# Reshaping a nanobody against a late embryogenesis abundant protein

A tryptophan, set in a helical stretch among leucine, valine, alanine and proline residues, is the landmark of this binding site. A nearby strand and loops complete the surface. The target is a late embryogenesis abundant protein from Flavobacteriales, possibly just one domain of it, and the binder is a 119-residue nanobody. All structures and outcomes here are model predictions, so experiments could tell a different story.

Target sequence: MKNLKYIAIGLGSFLGIRYLLSLKRAGEKVVIKVSGQRDQITAQGISIRIHYNIQNPTRATIKMTPPLIKLSSGGQLLASSTMQEVEIPSSVKDAKGRIIMNAFAETGNITTKILVPWLSVVAISPQLLTRLQSNDPADKVKIDIETFTQLFTMAGDYPYQEKTSVSL

Starting nanobody: QVQLQESGGGLVQAGGSLRLSCAASGSGFIPDVMGWYRQAPGKLRELVAAITSDGRTRYADSVKGRFTISRDNAKNTVYLQMNSLKAEDTAVYYCNALRVVNNRIPLYWGQGTQVTVSS

Modelled complex:
Amino acid sequence: MKNLKYIAIGLGSFLGIRYLLSLKRAGEKVVIKVSGQRDQITAQGISIRIHYNIQNPTRATIKMTPPLIKLSSGGQLLASSTMQEVEIPSSVKDAKGRIIMNAFAETGNITTKILVPWLSVVAISPQLLTRLQSNDPADKVKIDIETFTQLFTMAGDYPYQEKTSVSL
Amino acid sequence: QVQLQESGGGLVQAGGSLRLSCAASGSGFIPDVMGWYRQAPGKLRELVAAITSDGRTRYADSVKGRFTISRDNAKNTVYLQMNSLKAEDTAVYYCNALRVVNNRIPLYWGQGTQVTVSS
């Protein structure tokens, strides 16, 4: 009788610990799929459209702030979040503007537009400007994307950062 | 069609000053960005300073506080005032302009002007 009682107590604590660990690990398991394309050439600069699909492969509901991004090429900054617009589908947005990711759900396409000023392009090199205008696949430019967000889980609020890249 | 002509280069003692000018030929046309690059022997061409048609500027860190870029849109001319010159500023200085035309961005370069800073 005592041994069965202690086994039941131990098992309940084990399952509770596993549950808490799964909540803490949810931020590490979020999968971000990204694609990008040139959008528009203007007098102020070139805009780039970046599409996110964010996936929650866990059983825990996760919310997150809209993604903020930095773009760079060859380690040099092209654009930061102060030059971006983010559009979140209303179907996955809460009253505070956070993205809701229920268990095993995904956001669908989240579009952000970011303006890369001409001063930023020419500061890196004039060759970058030429390549960004080229349709030759050999001239594609690797653009590094750093994504910053805040995750909100039952286990707490956590900063999240992801690095990825696209070829334009 | 667009031609850039630099002037004002030359030999100057360290600590001295020079003013570079670059005129763009072509009436009624204002480049969206004009600027200056420089290239020393054996080195890559690097940005010195750039200015937009509405007056926004950018400088290389190595010249901030010493160099000032300005432009006169009526004359299609960009200027580089170079003060407190150092031996490391010795290079060929190239004028540059870019213009957004029908979803394209042609670049224009001058032939360069030599700046030599003696110690």

Residues are numbered sequentially along each chain, without an antibody numbering scheme.

At the start, the nanobody's CDR3 reaches the landmark, target W118, through V100 and I105, while L107 rests on target P126 and L129. In CDR2, T52 and R58 cover target L119. Framework residues also take part: L47 meets target A123, Y37 and W109 meet target P126, and Y37 hydrogen-bonds to the backbone of target V122.

Every substitution is made in the nanobody. Each variant is built from and compared with the parent sequence, meaning the best design so far.

## 1. R58P

R58, in CDR2, lies against target L119 and A123. With proline in its place, predicted binding is weaker, and the model cannot place the nanobody reliably. Proline lacks arginine's reach and restricts the backbone, and either could account for the loss.

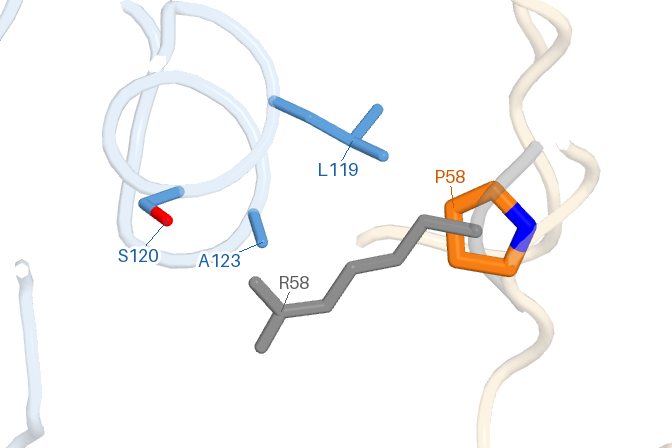
R58P beside target L119, S120 and A123, with the old side chain in gray, the new one in orange and target residues in blue. The close-ups each come from a single predicted structure, whose polar contacts are dashed; some don't hold up in repeat predictions, and the text doesn't count them.

## 2. R58E

Glutamate now replaces the same arginine over target L119 and A123, reversing the charge. This is predicted to impair binding severely, and no dependable pose emerges. A shorter side chain probably brings its charge closer to these nonpolar residues, whereas arginine can lay its carbon chain across them and keep its tip in water.

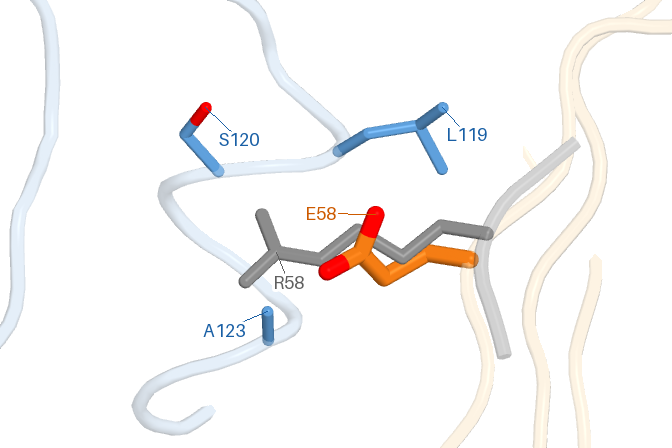
R58E with target L119, S120 and A123.

## 3. D32N + R58K + I105L

D32, in CDR1, only grazes target A43, and R58 covers target L119 and A123. In CDR3, I105 contacts target I41, W118, L129 and Q133, with a backbone hydrogen bond to Q133. Predicted binding is essentially unchanged, so the parent sequence stays.

N32 remains marginal, and K58 keeps arginine's contacts. L105 loses target I41 but retains the rest, while nanobody L98 settles against target L129. Lysine seems a workable stand-in at 58, although opposing effects could be hidden in this combination.

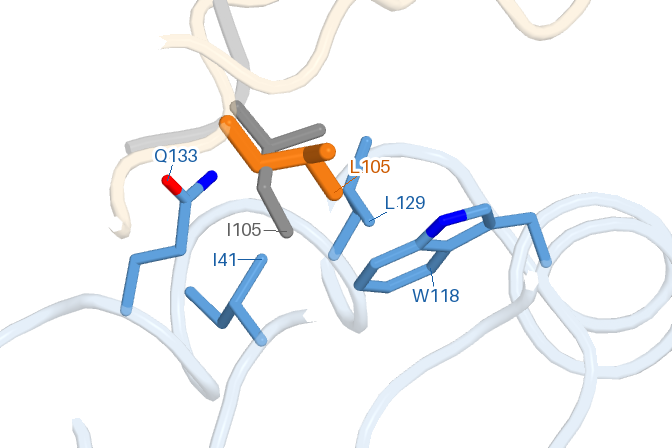
I105L among target I41, W118, L129 and Q133.

## 4. R104K

R104, in CDR3, brushes target Q133. Exchanging it for lysine makes no appreciable difference to predicted binding, and the substitution is not kept. K104 touches Q133 just as lightly, as might be expected when one long, positive side chain replaces another at the edge of an interface.

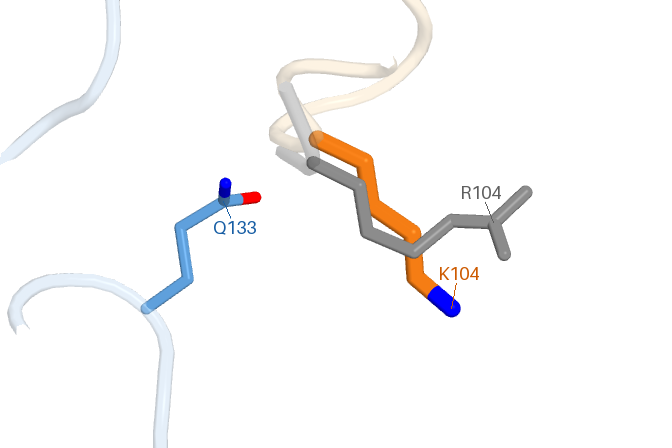
R104K next to target Q133.

## 5. L98I + N103W + I105Y

All three positions are in CDR3. L98 lightly touches target V122 and L129, N103 skims target I41, and I105 sits among target I41, W118, L129 and Q133. Together the substitutions are predicted to impair binding, leaving the pose uncertain. Two new aromatic rings may crowd the loop, or isoleucine may fit poorly at 98, but the effects cannot be separated.

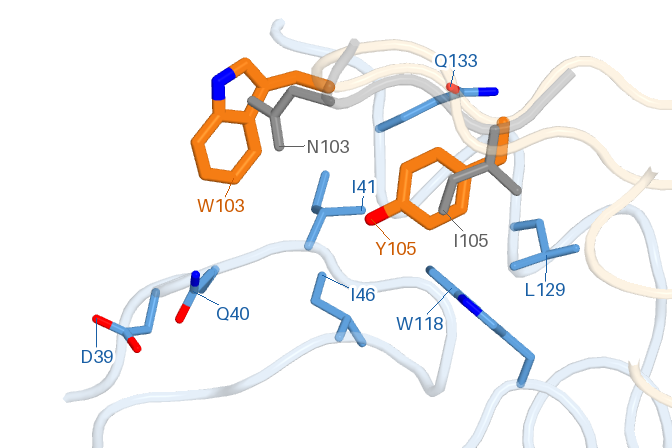
I105Y and N103W with target D39, Q40, I41, I46, W118, L129 and Q133.

## 6. A50W

A50, in CDR2, makes only faint contact with target L119 and V122. Predicted binding is much weaker with tryptophan, and the model finds no convincing arrangement of the complex. The likely problem is space: a light contact from a methyl group does not imply a cavity big enough for an indole ring.

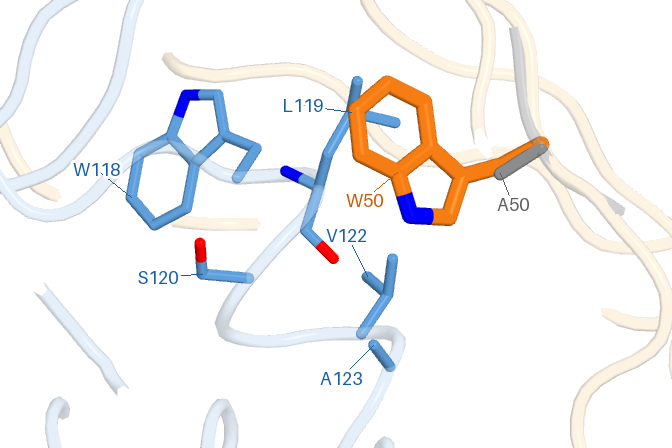
A50W, overlaid on the parent sequence's pose, with target W118, L119, S120, V122 and A123.

## 7. V33Y

V33, in CDR1, sits at the fringe of target W118 and L119. Tyrosine here is predicted to impair binding, and the nanobody's position becomes unclear. Although an aromatic ring can pair well with tryptophan, this one may be too large to let the helix approach closely.

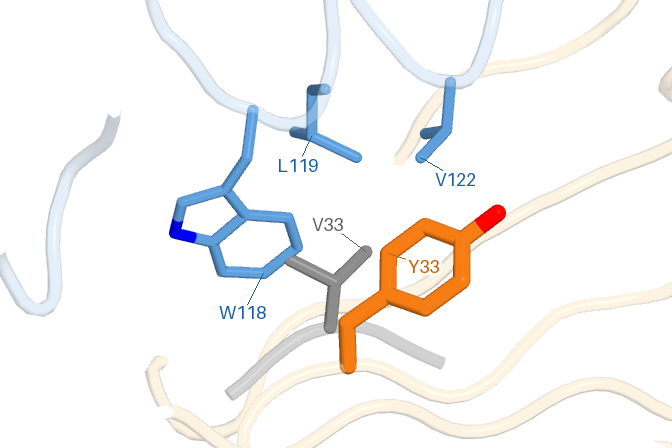
V33Y near target W118, L119 and V122.

## 8. R58L

Leucine offers a purely nonpolar replacement for R58 against target L119 and A123. Predicted binding is weaker, with no trustworthy pose. Hydrophobicity alone appears insufficient here, which suggests that arginine's length, flexibility or positive charge matters.

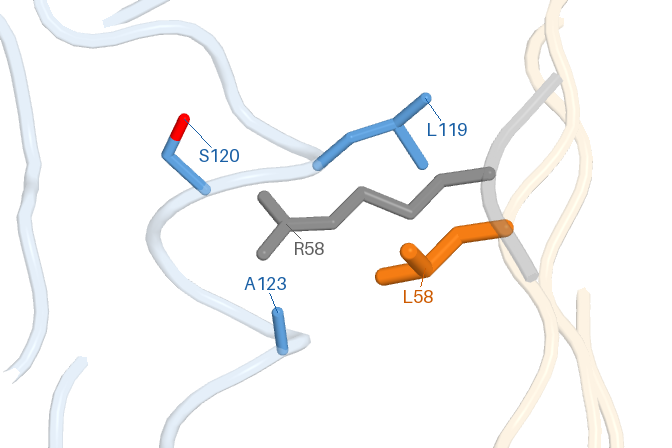
R58L alongside target L119, S120 and A123.

## 9. V33P + L98F + L107E

V33 in CDR1 borders target W118 and L119. In CDR3, L98 borders target V122 and L129, and L107 rests on target P126 and L129. The combination is predicted to impair binding greatly, and the complex has no well-defined pose. Glutamate would put a charge against a nonpolar patch, but a constrained backbone at 33 or extra bulk at 98 could also be responsible.

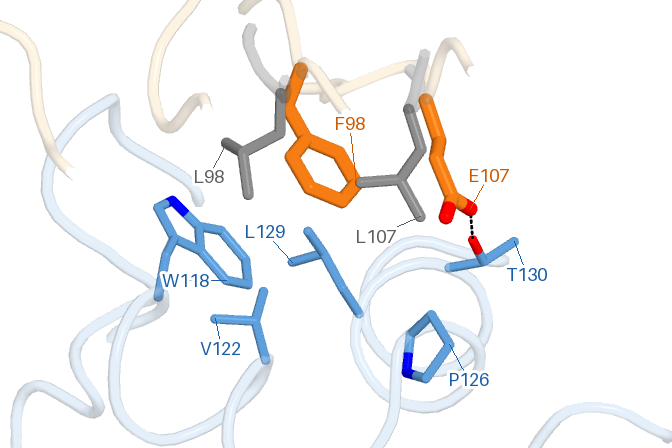
L107E and L98F with target W118, V122, P126, L129 and T130.

## 10. R58Y

Tyrosine brings a flat ring to the place where R58 meets target L119 and A123. Predicted binding is far weaker, and the model does not settle on a placement. Among the replacements at 58, only lysine, tested in combination, is tolerated. The position therefore seems to prefer a long, flexible, positive side chain, though the contacts reveal no acidic partner to explain a need for charge.

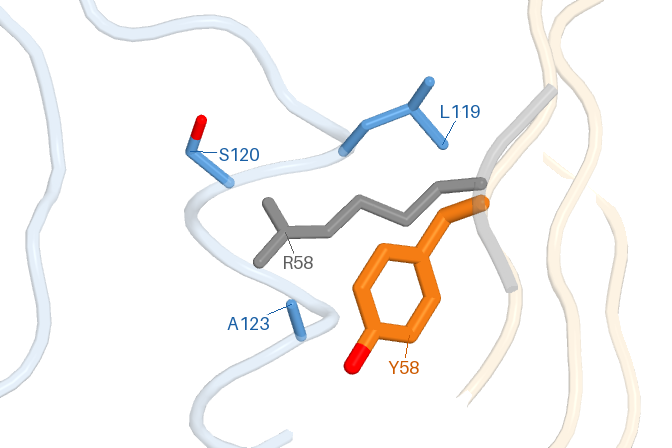
R58Y with target L119, S120 and A123.

## 11. L98Y

This variant changes only L98, the CDR3 residue just within reach of target V122 and L129. The substitution is predicted to impair binding and yields no reliable pose. Tyrosine adds both bulk and a hydroxyl group, which may be hard to accommodate between nonpolar neighbors.

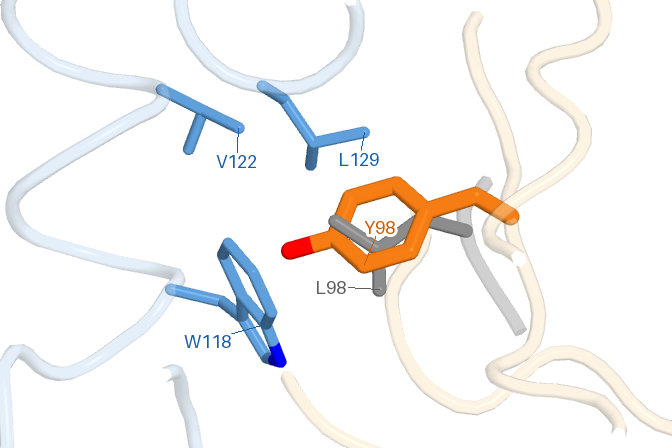
L98Y near target W118, V122 and L129.

## 12. L98V

Valine shortens the same side chain near target V122 and L129. Predicted binding is weaker, and the pose is again in doubt. Since larger and smaller residues both fare poorly, and the combinations containing isoleucine or phenylalanine do too, leucine's particular shape probably matters. It may support CDR3 as well as reach the target.

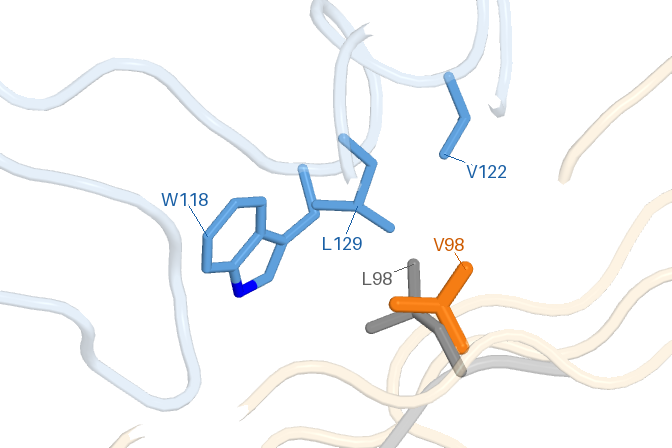
L98V near target W118, V122 and L129.

## 13. D32N

D32, the CDR1 residue that grazes target A43, now becomes asparagine on its own. This is predicted to improve binding, and the variant becomes the parent sequence.

N32 hydrogen-bonds to the backbone of target A43, and nanobody L98 closes onto target L129. An amide can donate a hydrogen bond where a carboxylate cannot, which may explain the gain. Variant 3 carries the same substitution without this bond or any net benefit, so context seems to matter.

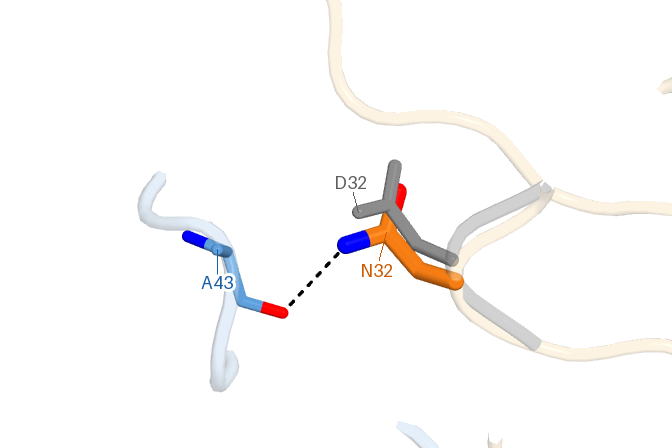
D32N beside target A43.

## 14. N103V

N103, in CDR3, has a glancing contact with target I41. Predicted binding holds steady with valine, and the parent sequence retains asparagine. V103 is no closer to packing firmly on I41, so in this pose the added nonpolar surface apparently goes unused.

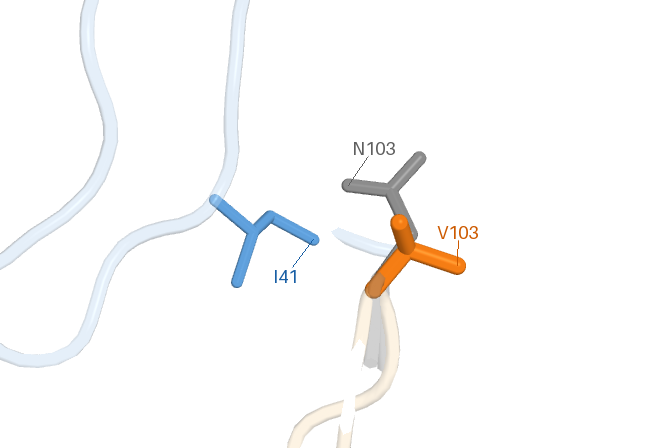
N103V beside target I41.

## 15. P106R

P106, in CDR3, has no consistent contact with the target. With arginine, predicted binding is stronger, and the substitution joins D32N in the parent sequence.

R106 itself only skims target Q133, but contacts shift elsewhere. Nanobody V33 and L47 gain target V122, and nanobody R45 gains target P126. Meanwhile, nanobody L98 and I105 lose target L129, and V100 loses target T42. Removing proline's constraint may let the loop, and with it the whole nanobody, sit differently. A contribution from the added charge cannot be excluded.

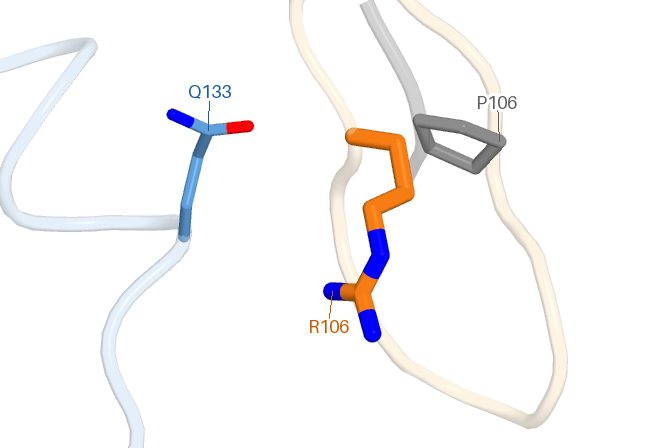
P106R near target Q133.

## 16. P31F + N32D + L107I

In CDR1, P31 makes no steady target contact, and N32 hydrogen-bonds to the backbone of target A43. In CDR3, L107 now lies on target L129 and Q133, with a backbone hydrogen bond to Q133. The three substitutions are together predicted to improve binding. All are carried forward, returning position 32 to aspartate.

F31 stays off the target, D32 trades the hydrogen bond for packing on target A43, and I107 preserves leucine's contacts. Nanobody V100 gains target T42 and A43, and N103 forms a hydrogen bond to the backbone of target I41, while V33 loses target V122. A closer fit along the target's strand may explain the gain, but no single substitution can claim it.

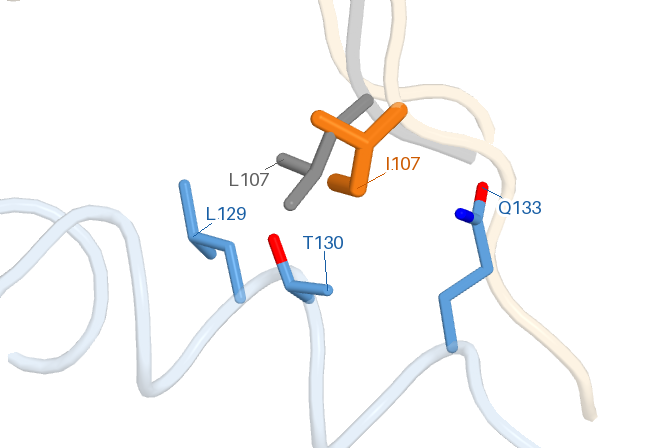
L107I with target L129, T130 and Q133.

## 17. N103S + I105V + R106L

Within CDR3, N103 now packs against target Q40 and hydrogen-bonds to the backbone of target I41. I105 contacts target I41, W118, L132 and Q133, and R106 brushes Q133. Predicted binding is weaker for this variant, so the parent sequence stands.

S103 loses Q40 and the hydrogen bond. V105 gives up I41 and L132, though it gains a backbone hydrogen bond to Q133, and L106 has no lasting target contact. Nanobody V33 and L98 also leave target W118, with L98 moving to target L129, and R45 leaves target P126. Shorter side chains at 103 and 105 plausibly loosen the fit, although the change at 106 may contribute.

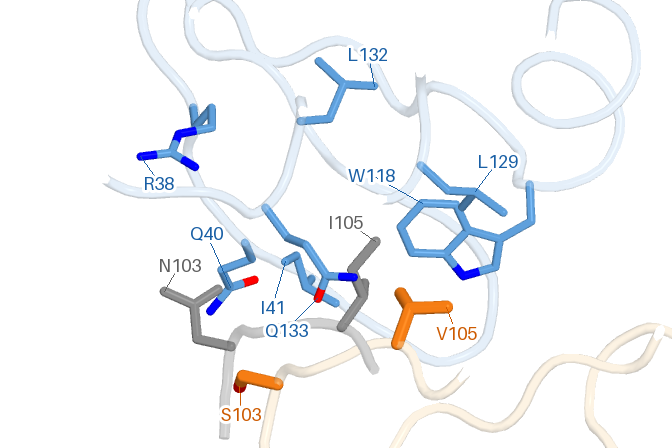
I105V and N103S with target R38, Q40, I41, W118, L129, L132 and Q133.

## The resulting design

Variant 16 is the best overall, differing from the start by P31F + P106R + L107I. Its predicted binding is much stronger than that of the starting nanobody, and its interface is modelled with confidence.

Final nanobody: QVQLQESGGGLVQAGGSLRLSCAASGSGFIFDVMGWYRQAPGKLRELVAAITSDGRTRYADSVKGRFTISRDNAKNTVYLQMNSLKAEDTAVYYCNALRVVNNRIRIYWGQGTQVTVSS

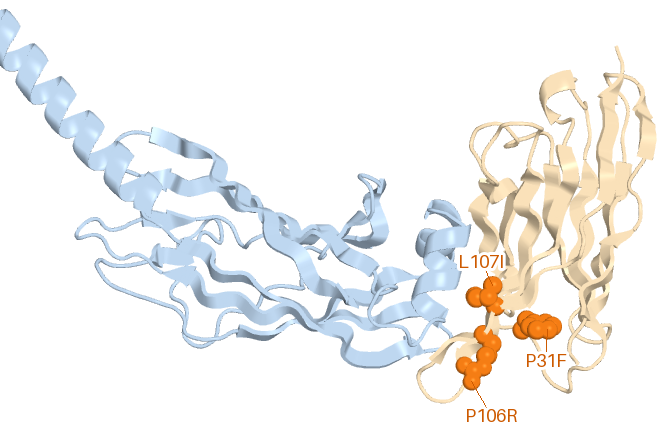
The final complex, with the target in pale blue, the nanobody in pale orange and side chains that differ from the start as orange spheres.

## What this target wants from a binder

The predictions favor aliphatic side chains around target W118, supplied by nanobody V33, L98, V100 and I105. Leucine is preferred at 98, and isoleucine at 105 also reaches target I41 and L132. Leucine or isoleucine at 107 covers target L129.

Further along the helical surface, nanobody Y37, R45, L47 and W109 enclose target V122, A123 and P126. T52 and R58 cover target L119, with position 58 favoring a long, flexible, positive residue.

Hydrogen bonds secure the edges in the final model. Nanobody Y37 and N103 bond to the backbone of target V122 and I41, respectively. R104 and the backbone of I107 bond to target Q133, and R104 also reaches target N135. Position 32 can meet target A43 with aspartate or asparagine, depending on context, and arginine is favored over proline at 106 despite little direct contact.

The predictions argue against large aromatic residues at 33, 50 and 98, valine at 98, and proline, glutamate, leucine or tyrosine at 58. A negative charge at 107 and shorter residues at 103 and 105 also look risky, though that evidence comes only from combined substitutions.